The starting design is a nanobody directed at a dynein light chain from Benincaseae, and it sits mainly against the target's helices.

Target sequence: MNLESRRTTNHPPPSIVKTESTDDRKPSSPSPLSKKIVIKSADMFTDMQKEAIDAAIAAFEKHSVEKDIAEQIKKEFDKNHGPTWHCIVGRNFGSYVTHETNHFVYFYLDQKAILLFKSG

Starting nanobody: EVQLVESGGGLVQPGGSLRLSCAASGGSITSFRTGWFRQAPGKEREFVAAIRVFWEDTAYADSVKGRFTISADNSKNTAYLQMNSLKPEDTAVYYCAKIRFRKVEDWGQGTLVTVSS

Predicted structure:
Amino acid sequence: MNLESRRTTNHPPPSIVKTESTDDRKPSSPSPLSKKIVIKSADMFTDMQKEAIDAAIAAFEKHSVEKDIAEQIKKEFDKNHGPTWHCIVGRNFGSYVTHETNHFVYFYLDQKAILLFKSG
Amino acid sequence: EVQLVESGGGLVQPGGSLRLSCAASGGSITSFRTGWFRQAPGKEREFVAAIRVFWEDTAYADSVKGRFTISADNSKNTAYLQMNSLKPEDTAVYYCAKIRFRKVEDWGQGTLVTVSS
């Protein structure tokens, strides 16, 4: 078994990302068809970032309670990308977390902040 | 559960045009990628085109680039495949698909397109 190639290329140490949200930030993606998205911070491949935002859109269409929205997003990512993901949904919050490299995104969907990361 | 219903298939001459529709219900087409696949007799099902409406991006198989155009109308929750310059090798059953996380989660029942003189 060749463990060295995984350690040297794909498994850097977890990083700590501080996040902050404000009401004065406007979406940078003014699609006339959908919600406004502002990505505040990401350590994640672009296609996975799109998956996260799509998952958030779907969850907000189905649920109104932020806990249920976060639960759906987390569970979908656990199922499709392996455990363990964590998701926080709210209007304004500070955060400080440790995450696996390439597995962190913090974005706004309209006025809601979504933090999604893998740690564990 | 998203249900997908294809329509618009039929018989068309080589060089002709046809527009396929995929009406979705039970979920919004803005929250997933909508794809078209096709299966010719005796062949494996192959990718044709996909649209990610929210991201305004599209993808096409090389064999259809420049001839086929995928689009969507969010008000009707419907995706479309405009097929121009049709060839006999485009003859197949065309399936609409809901794609999430690079996997097909739901398939339509298919609509037959026959290109024959």

Residues are numbered sequentially along each chain, not by an antibody scheme. The binder's CDR2 meets target Ile37 and the helical stretch from Asp47 to Ile57, while CDR1 touches target Asp47 and Ala58. CDR3 places Phe101 between two arginines that pair with target acids. All structures and effects on binding described here are computed, not measured.

Variant 1 carries S31V in CDR1 and F101S in CDR3. Binder Ser31 touches target Ala58, and Phe101 lies against target Glu51, Glu76, Phe77, Asn80 and His81. How does it compare with the start?

Result: The modelled interface deteriorates. Val31 adds contact with target Ile57, but Ser101 keeps only Asn80 and a hydrogen bond to Glu51, and the binder shifts. Losing the ring probably outweighs the gain at position 31.

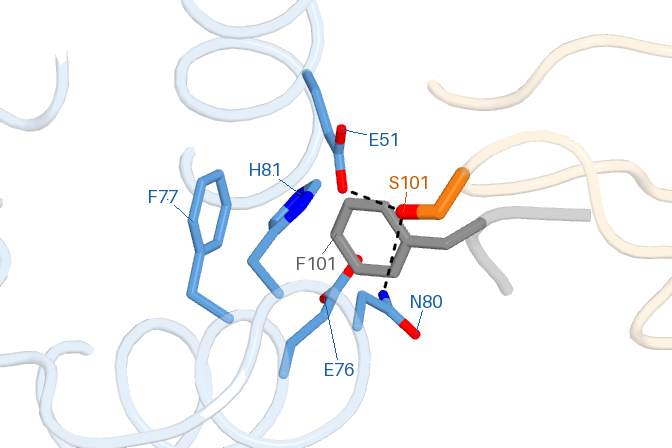
F101S beside target Glu51, Glu76, Phe77, Asn80 and His81, with the old side chain gray, the new one orange and target residues blue. These views use one predicted model apiece and draw its polar contacts as dashes; the text follows the consensus of the predictions, so the two can differ.

Variant 2 combines T30S, D57T and F101L. Binder Thr30 grazes target Leu33 and Glu61, Asp57 forms a salt bridge with target Lys50, and Phe101 fills the site around target Phe77. What is the effect?

Result: The predicted effect is strongly negative, and no reliable binding arrangement emerges. Removing both a charge pair and an aromatic ring could explain this, though their shares cannot be separated.

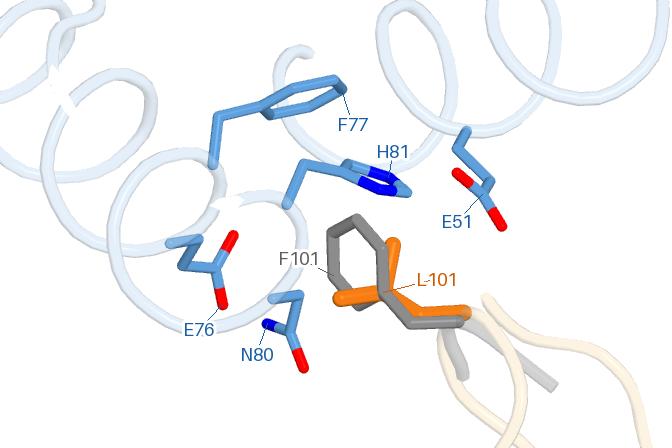
F101L overlaid on the earlier pose, near target Glu51, Phe77 and His81.

Variant 3 introduces two tyrosines, S31Y and F101Y, at the binder's contacts with target Ala58 and the Phe77 site. How do they fare?

Result: The pair is disfavored by the calculation. Tyr31 reaches target Leu33, Ser34, Lys35 and Ile57. Tyr101 hydrogen-bonds to target His81 but leaves Glu76 and Phe77, and the binder's Arg33 and Arg52 lose their salt bridges to target Asp47. The added bulk may push the binder out of position.

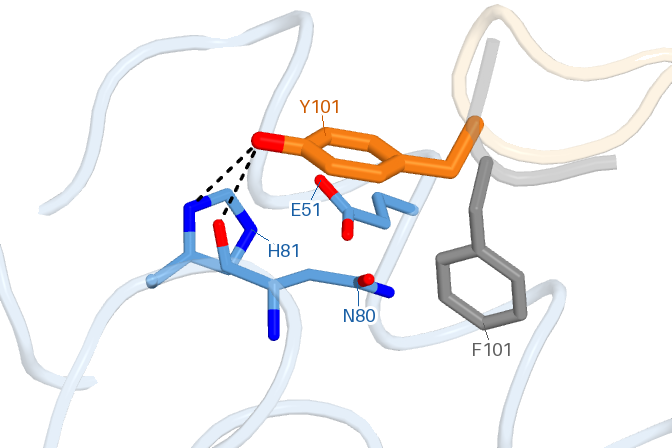
F101Y in the new pose, with target Glu51, Asn80 and His81.

Variant 4 joins R52S and F54L in CDR2 with F101L. Binder Arg52 pairs with target Asp47 and Asp54 while lying near the like-charged Lys50, Phe54 touches target Ile37 and Ile57, and Phe101 occupies its usual site. What do the smaller side chains do?

Result: This variant underperforms in silico. Ser52 finds no steady partner, Leu54 keeps only target Ile37, and Leu101 only target Glu51. The thinner interface is a likely cause, but no single mutation can be blamed.

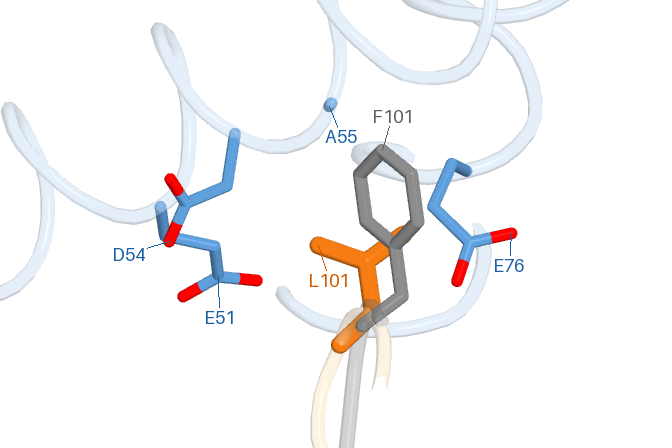
F101L in the new pose, with target Glu51, Asp54, Ala55 and Glu76.

Variant 5 pairs S31D, beside target Ala58, with R52F, which replaces the arginine bridging target Asp47 and Asp54. What happens?

Result: The combination is predicted to be highly deleterious, and the binder cannot be placed with confidence. Adding a negative charge and removing a positive one plausibly suits this acidic surface poorly.

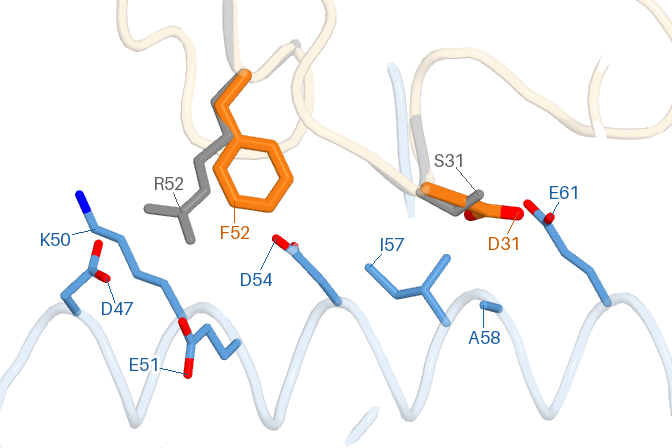
R52F and S31D overlaid on the earlier pose, near target Asp47, Asp54, Ala58 and Glu61.

Variant 6 makes three CDR2 mutations: V53L, F54L and T58V. Binder Val53 and Thr58 have no steady target contact, while Phe54 rests against target Ile37 and Ile57. How does the interface respond?

Result: The modelled interface improves, and all three mutations are carried forward. Leu54 touches target Ile37, while Leu53 and Val58 stay off the target. As the binder shifts, its Ser31 trades target Ala58 for a hydrogen bond to Glu61, and Arg33 and Arg52 release target Asp47. These contacts do not readily explain the gain.

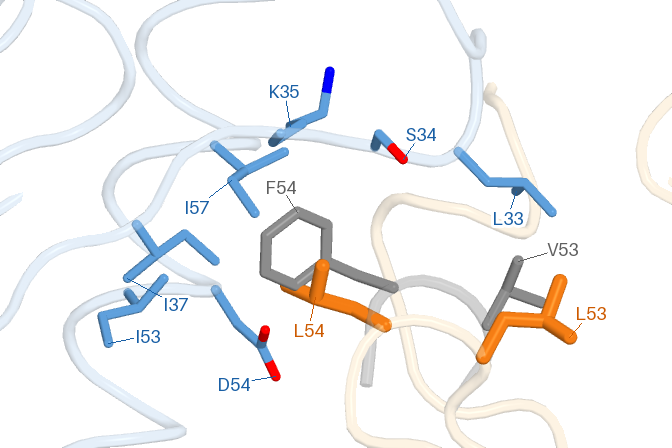
F54L and V53L near target Leu33, Ile37, Ile53 and Ile57.

Variant 7 adds R100G to the best design so far, replacing a CDR3 arginine that pairs with target Glu76. What follows?

Result: The calculation strongly disfavors it. Gly100 makes no lasting contact, and neighboring Phe101 slips away from target Glu76 and Phe77. The arginine probably both supplies a complementary charge and helps position the ring.

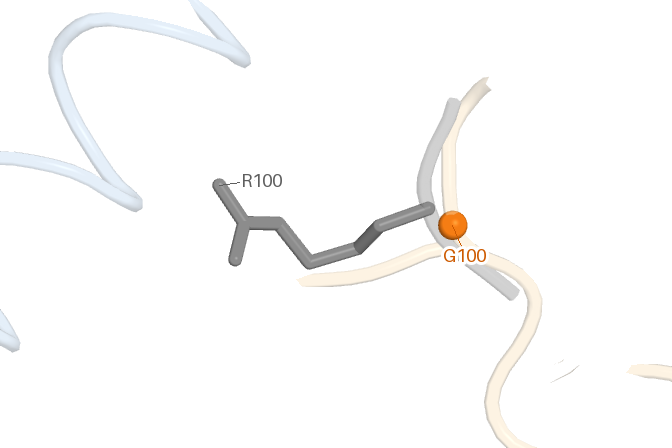
R100G in the new pose, with no target residue close enough to be drawn.

Variant 8 carries F101H and R102D, altering the ring beside target Phe77 and the arginine paired with target Asp47. What is the outcome?

Result: It underperforms by a wide margin in silico, with no dependable placement. Histidine is more polar than phenylalanine, and aspartate may be repelled by nearby target acids; either could contribute.

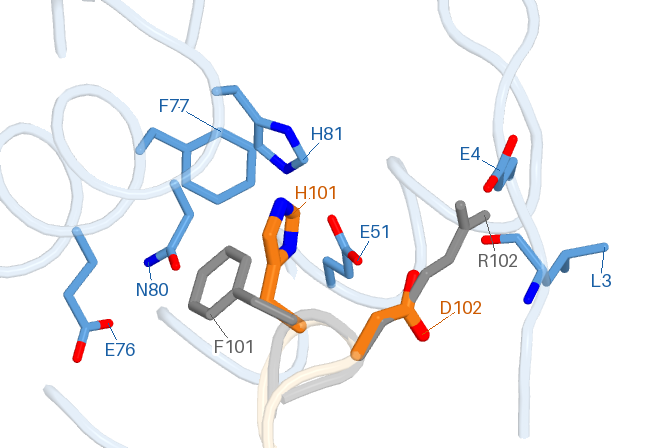
F101H and R102D overlaid on the earlier pose, near target Glu4, Glu51, Glu76 and Phe77.

Variant 9 changes that same partner of target Asp47 alone, through R102P. How does proline fare?

Result: The modelled interface deteriorates sharply. Pro102 touches target Asn80, while binder Phe101 loses target Glu76, Phe77 and Asn80. Proline's constrained backbone probably reshapes the loop, which may matter more than the missing salt bridge.

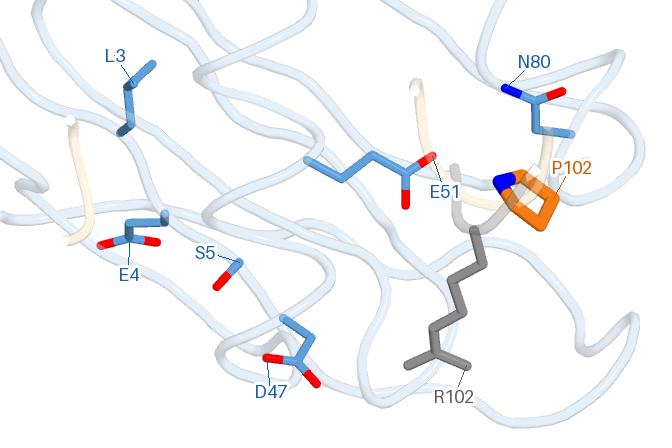
R102P with target Asp47, Glu51 and Asn80.

Variant 10 combines L54P, A59L and R102S. Binder Leu54 touches target Ile37, Ala59 has no steady partner, and Arg102 pairs with target Asp47. What does the calculation show?

Result: The predicted effect is very negative, and the complex has no well-defined arrangement. Proline may distort CDR2, although the three mutations cannot be judged separately.

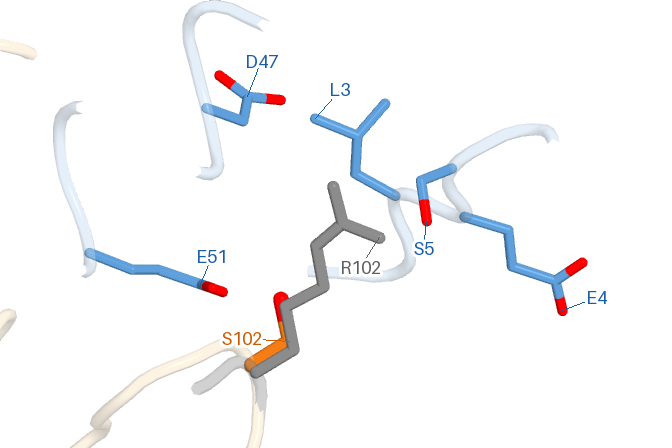
R102S overlaid on the earlier pose, near target Glu4, Asp47 and Glu51.

Variant 11 carries T30L and D57E. Binder Thr30 only brushes target Leu33, and Asp57 pairs with target Lys50. What do the longer side chains do?

Result: They are predicted to be beneficial together, and both join the best design so far. Leu30 nestles against target Pro32 and Leu33, and Glu57 preserves the salt bridge. Binder Ser31 returns from target Glu61 to Ala58, and Arg33 and Arg52 regain target Asp47. Added hydrophobic contact and a longer reach to the lysine may both help.

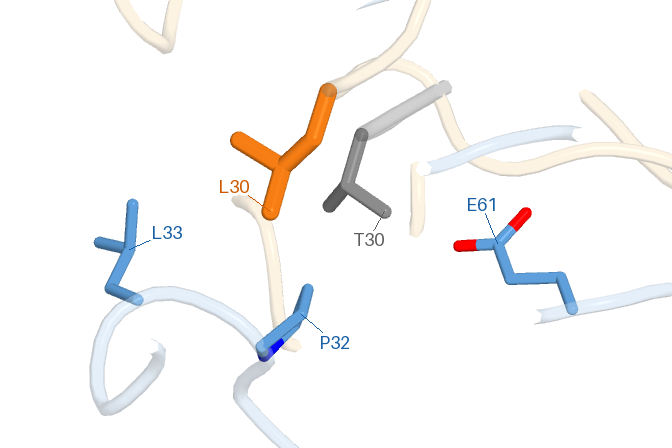
T30L with target Pro32, Leu33 and Glu61.

Variant 12 uses L54N and F101T, placing polar residues at the binder's hydrophobic contacts with target Ile37 and Phe77. How does it compare?

Result: The modelled interface deteriorates greatly. Asn54 moves to target Pro32 and Leu33 and hydrogen-bonds to target Asp54. Thr101 merely grazes target Asp47, and binder Arg100 loses target Glu76. The new polar contacts apparently cannot replace the lost CDR3 hold.

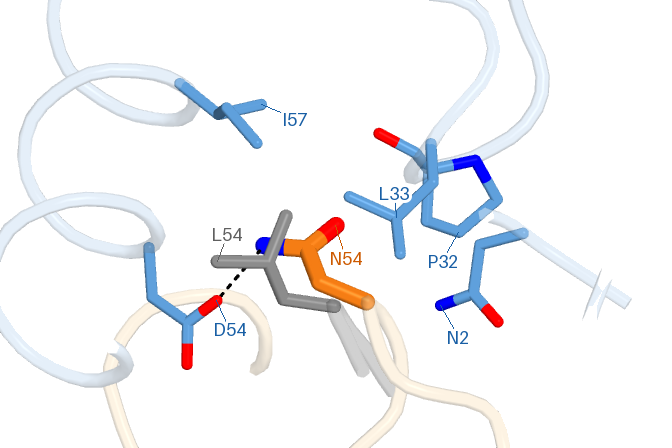
L54N in the new pose, with target Pro32, Leu33, Asp54 and Ile57.

Variant 13 tests F101L alone, at the site formed by target Glu51, Glu76, Phe77, Asn80 and His81. What is leucine's own effect?

Result: It is predicted to be strongly deleterious. Leu101 retains only target Asn80, and binder Lys103 loses its hydrogen bond to that residue as the binder moves. Hydrophobicity alone seems insufficient; the site probably needs a broad, flat ring.

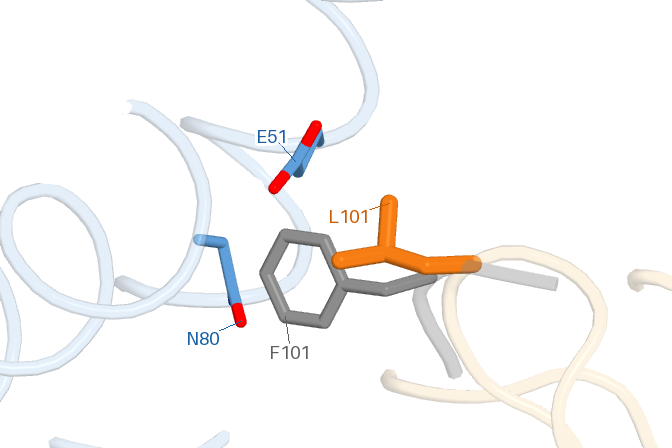
F101L in the new pose, with target Glu51 and Asn80.

Variant 14 pairs S28R with F101I. Binder Ser28 in CDR1 lightly touches target Glu61, and Phe101 sits against the Phe77 site. What happens?

Result: This pair is heavily disfavored by the calculation. Arg28 contacts target Glu61 without forming a salt bridge, and Ile101 reaches only target Glu51 and Asn80. As with leucine, the missing ring is the likelier cause.

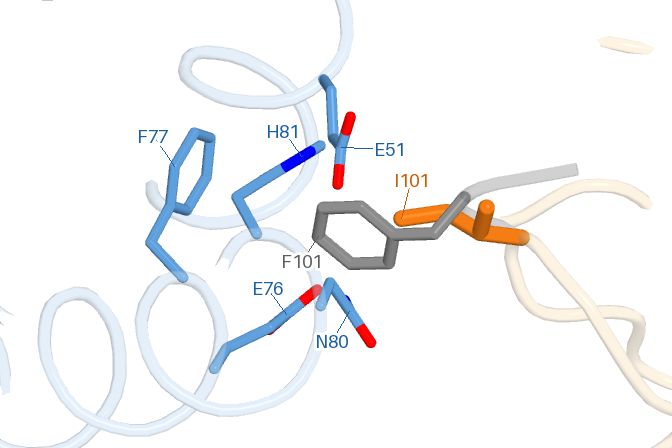
F101I with target Glu51, Glu76, Phe77, Asn80 and His81.

Variant 15 makes L30H, where the binder's leucine lies against target Pro32 and Leu33. What does histidine do here?

Result: The predicted effect is negative. His30 hydrogen-bonds to target Glu61 but gives up both loop residues. An exposed hydrogen bond competes with water and is probably worth less than the nonpolar contact it replaces.

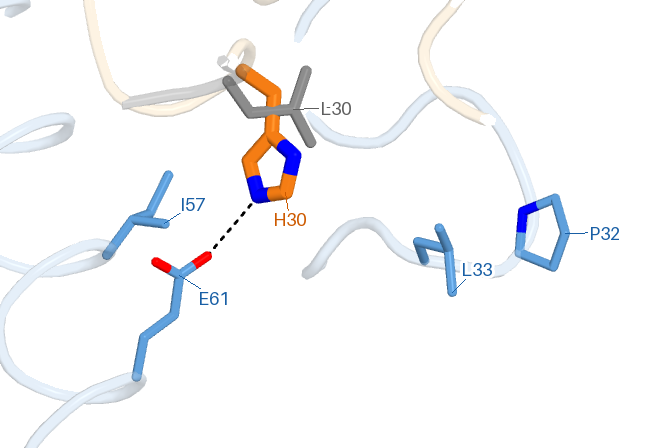
L30H with target Pro32, Leu33, Ile57 and Glu61.

Variant 16 makes R52H. Binder Arg52 forms salt bridges with target Asp47 and Asp54 and lies against Lys50. What does histidine do at this position?

Result: It outperforms the best design so far in silico and is kept. His52 rests against target Asp54 and hydrogen-bonds to it, while neither it nor binder Arg33 now pairs with target Asp47. A compact, mostly neutral donor may satisfy Asp54 without bringing positive charge near Lys50.

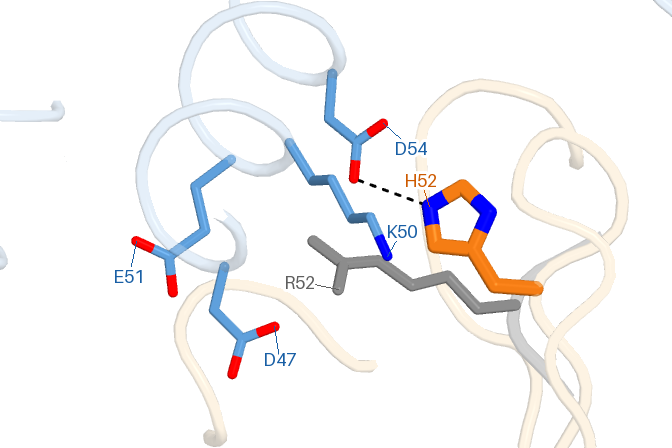
R52H with target Asp47, Lys50, Glu51 and Asp54.

Variant 17 makes R102G, removing the binder's remaining salt bridge to target Asp47. How does the design respond?

Result: The mutation is predicted to be neutral and is not kept. Gly102 has no steady partner, and the binder shifts somewhat. The salt bridge thus appears dispensable in this design, supporting the idea that proline's cost comes from its backbone.

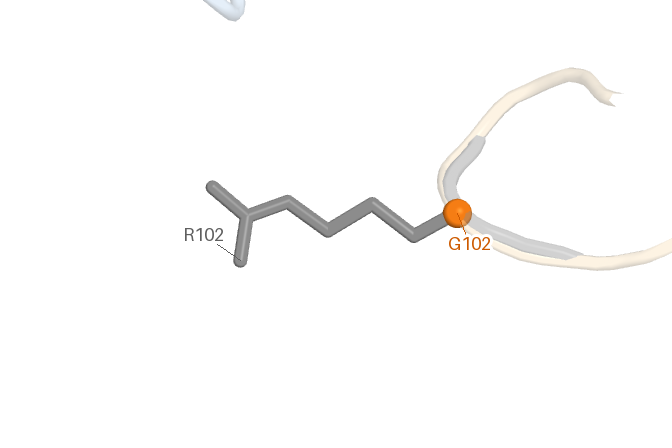
R102G in the new pose, with no target residue near enough to show.

Variant 18 makes S31I, where the binder's serine now touches target Ile57 and Ala58. What is the effect?

Result: The modelled interface is essentially unchanged, so serine stays. Ile31 adds contact with target Asp54, but binder His52 sits less closely against that residue, and binder Ser28 loses a backbone hydrogen bond to target Glu61. Gains and losses may cancel.

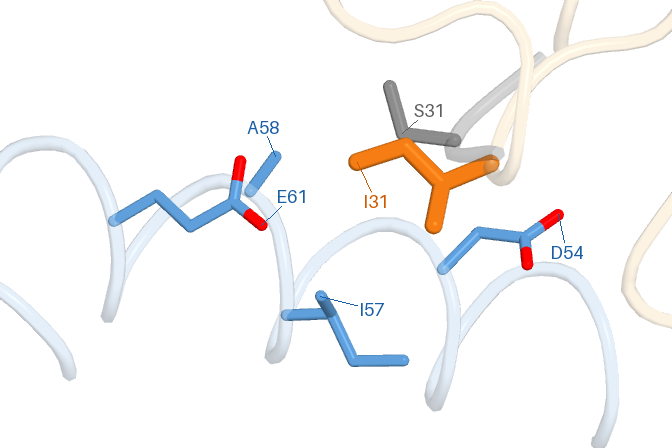
S31I in the new pose, with target Asp54, Ile57, Ala58 and Glu61.

The best design overall is variant 16, carrying T30L, R52H, V53L, F54L, D57E and T58V. It far outperforms the start in silico, and its interface is predicted with confidence.

Final nanobody: EVQLVESGGGLVQPGGSLRLSCAASGGSILSFRTGWFRQAPGKEREFVAAIHLLWEEVAYADSVKGRFTISADNSKNTAYLQMNSLKPEDTAVYYCAKIRFRKVEDWGQGTLVTVSS

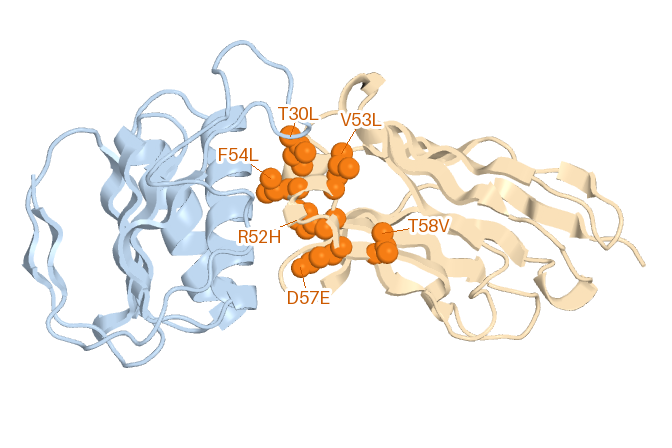
The final complex, with the target pale blue, the binder pale orange and side chains that differ from the start as orange spheres.

The predictions favor a binder anchored by Phe101 against target Glu51, Glu76, Phe77, Asn80 and His81, supported by the positive Arg100 at target Glu76. Every variant replacing that phenylalanine fares worse, though only leucine is tested alone. In CDR2, they favor histidine at 52 for target Asp54 and an acidic residue at 57 for target Lys50, while the never-varied Trp55 contacts target Lys50, Ile53 and Asp54. Leucines at 30 and 54 suit the nonpolar patch around target Leu33 and Ile37.

Position 31 tolerates serine or isoleucine, and position 102 can do without its charge. The calculations argue against giving up Phe101 or Arg100, putting proline at 102, or trading Leu30's hydrophobic contact for a hydrogen bond. More tentatively, they discourage proline at 54 and new acids facing the target's acidic surface.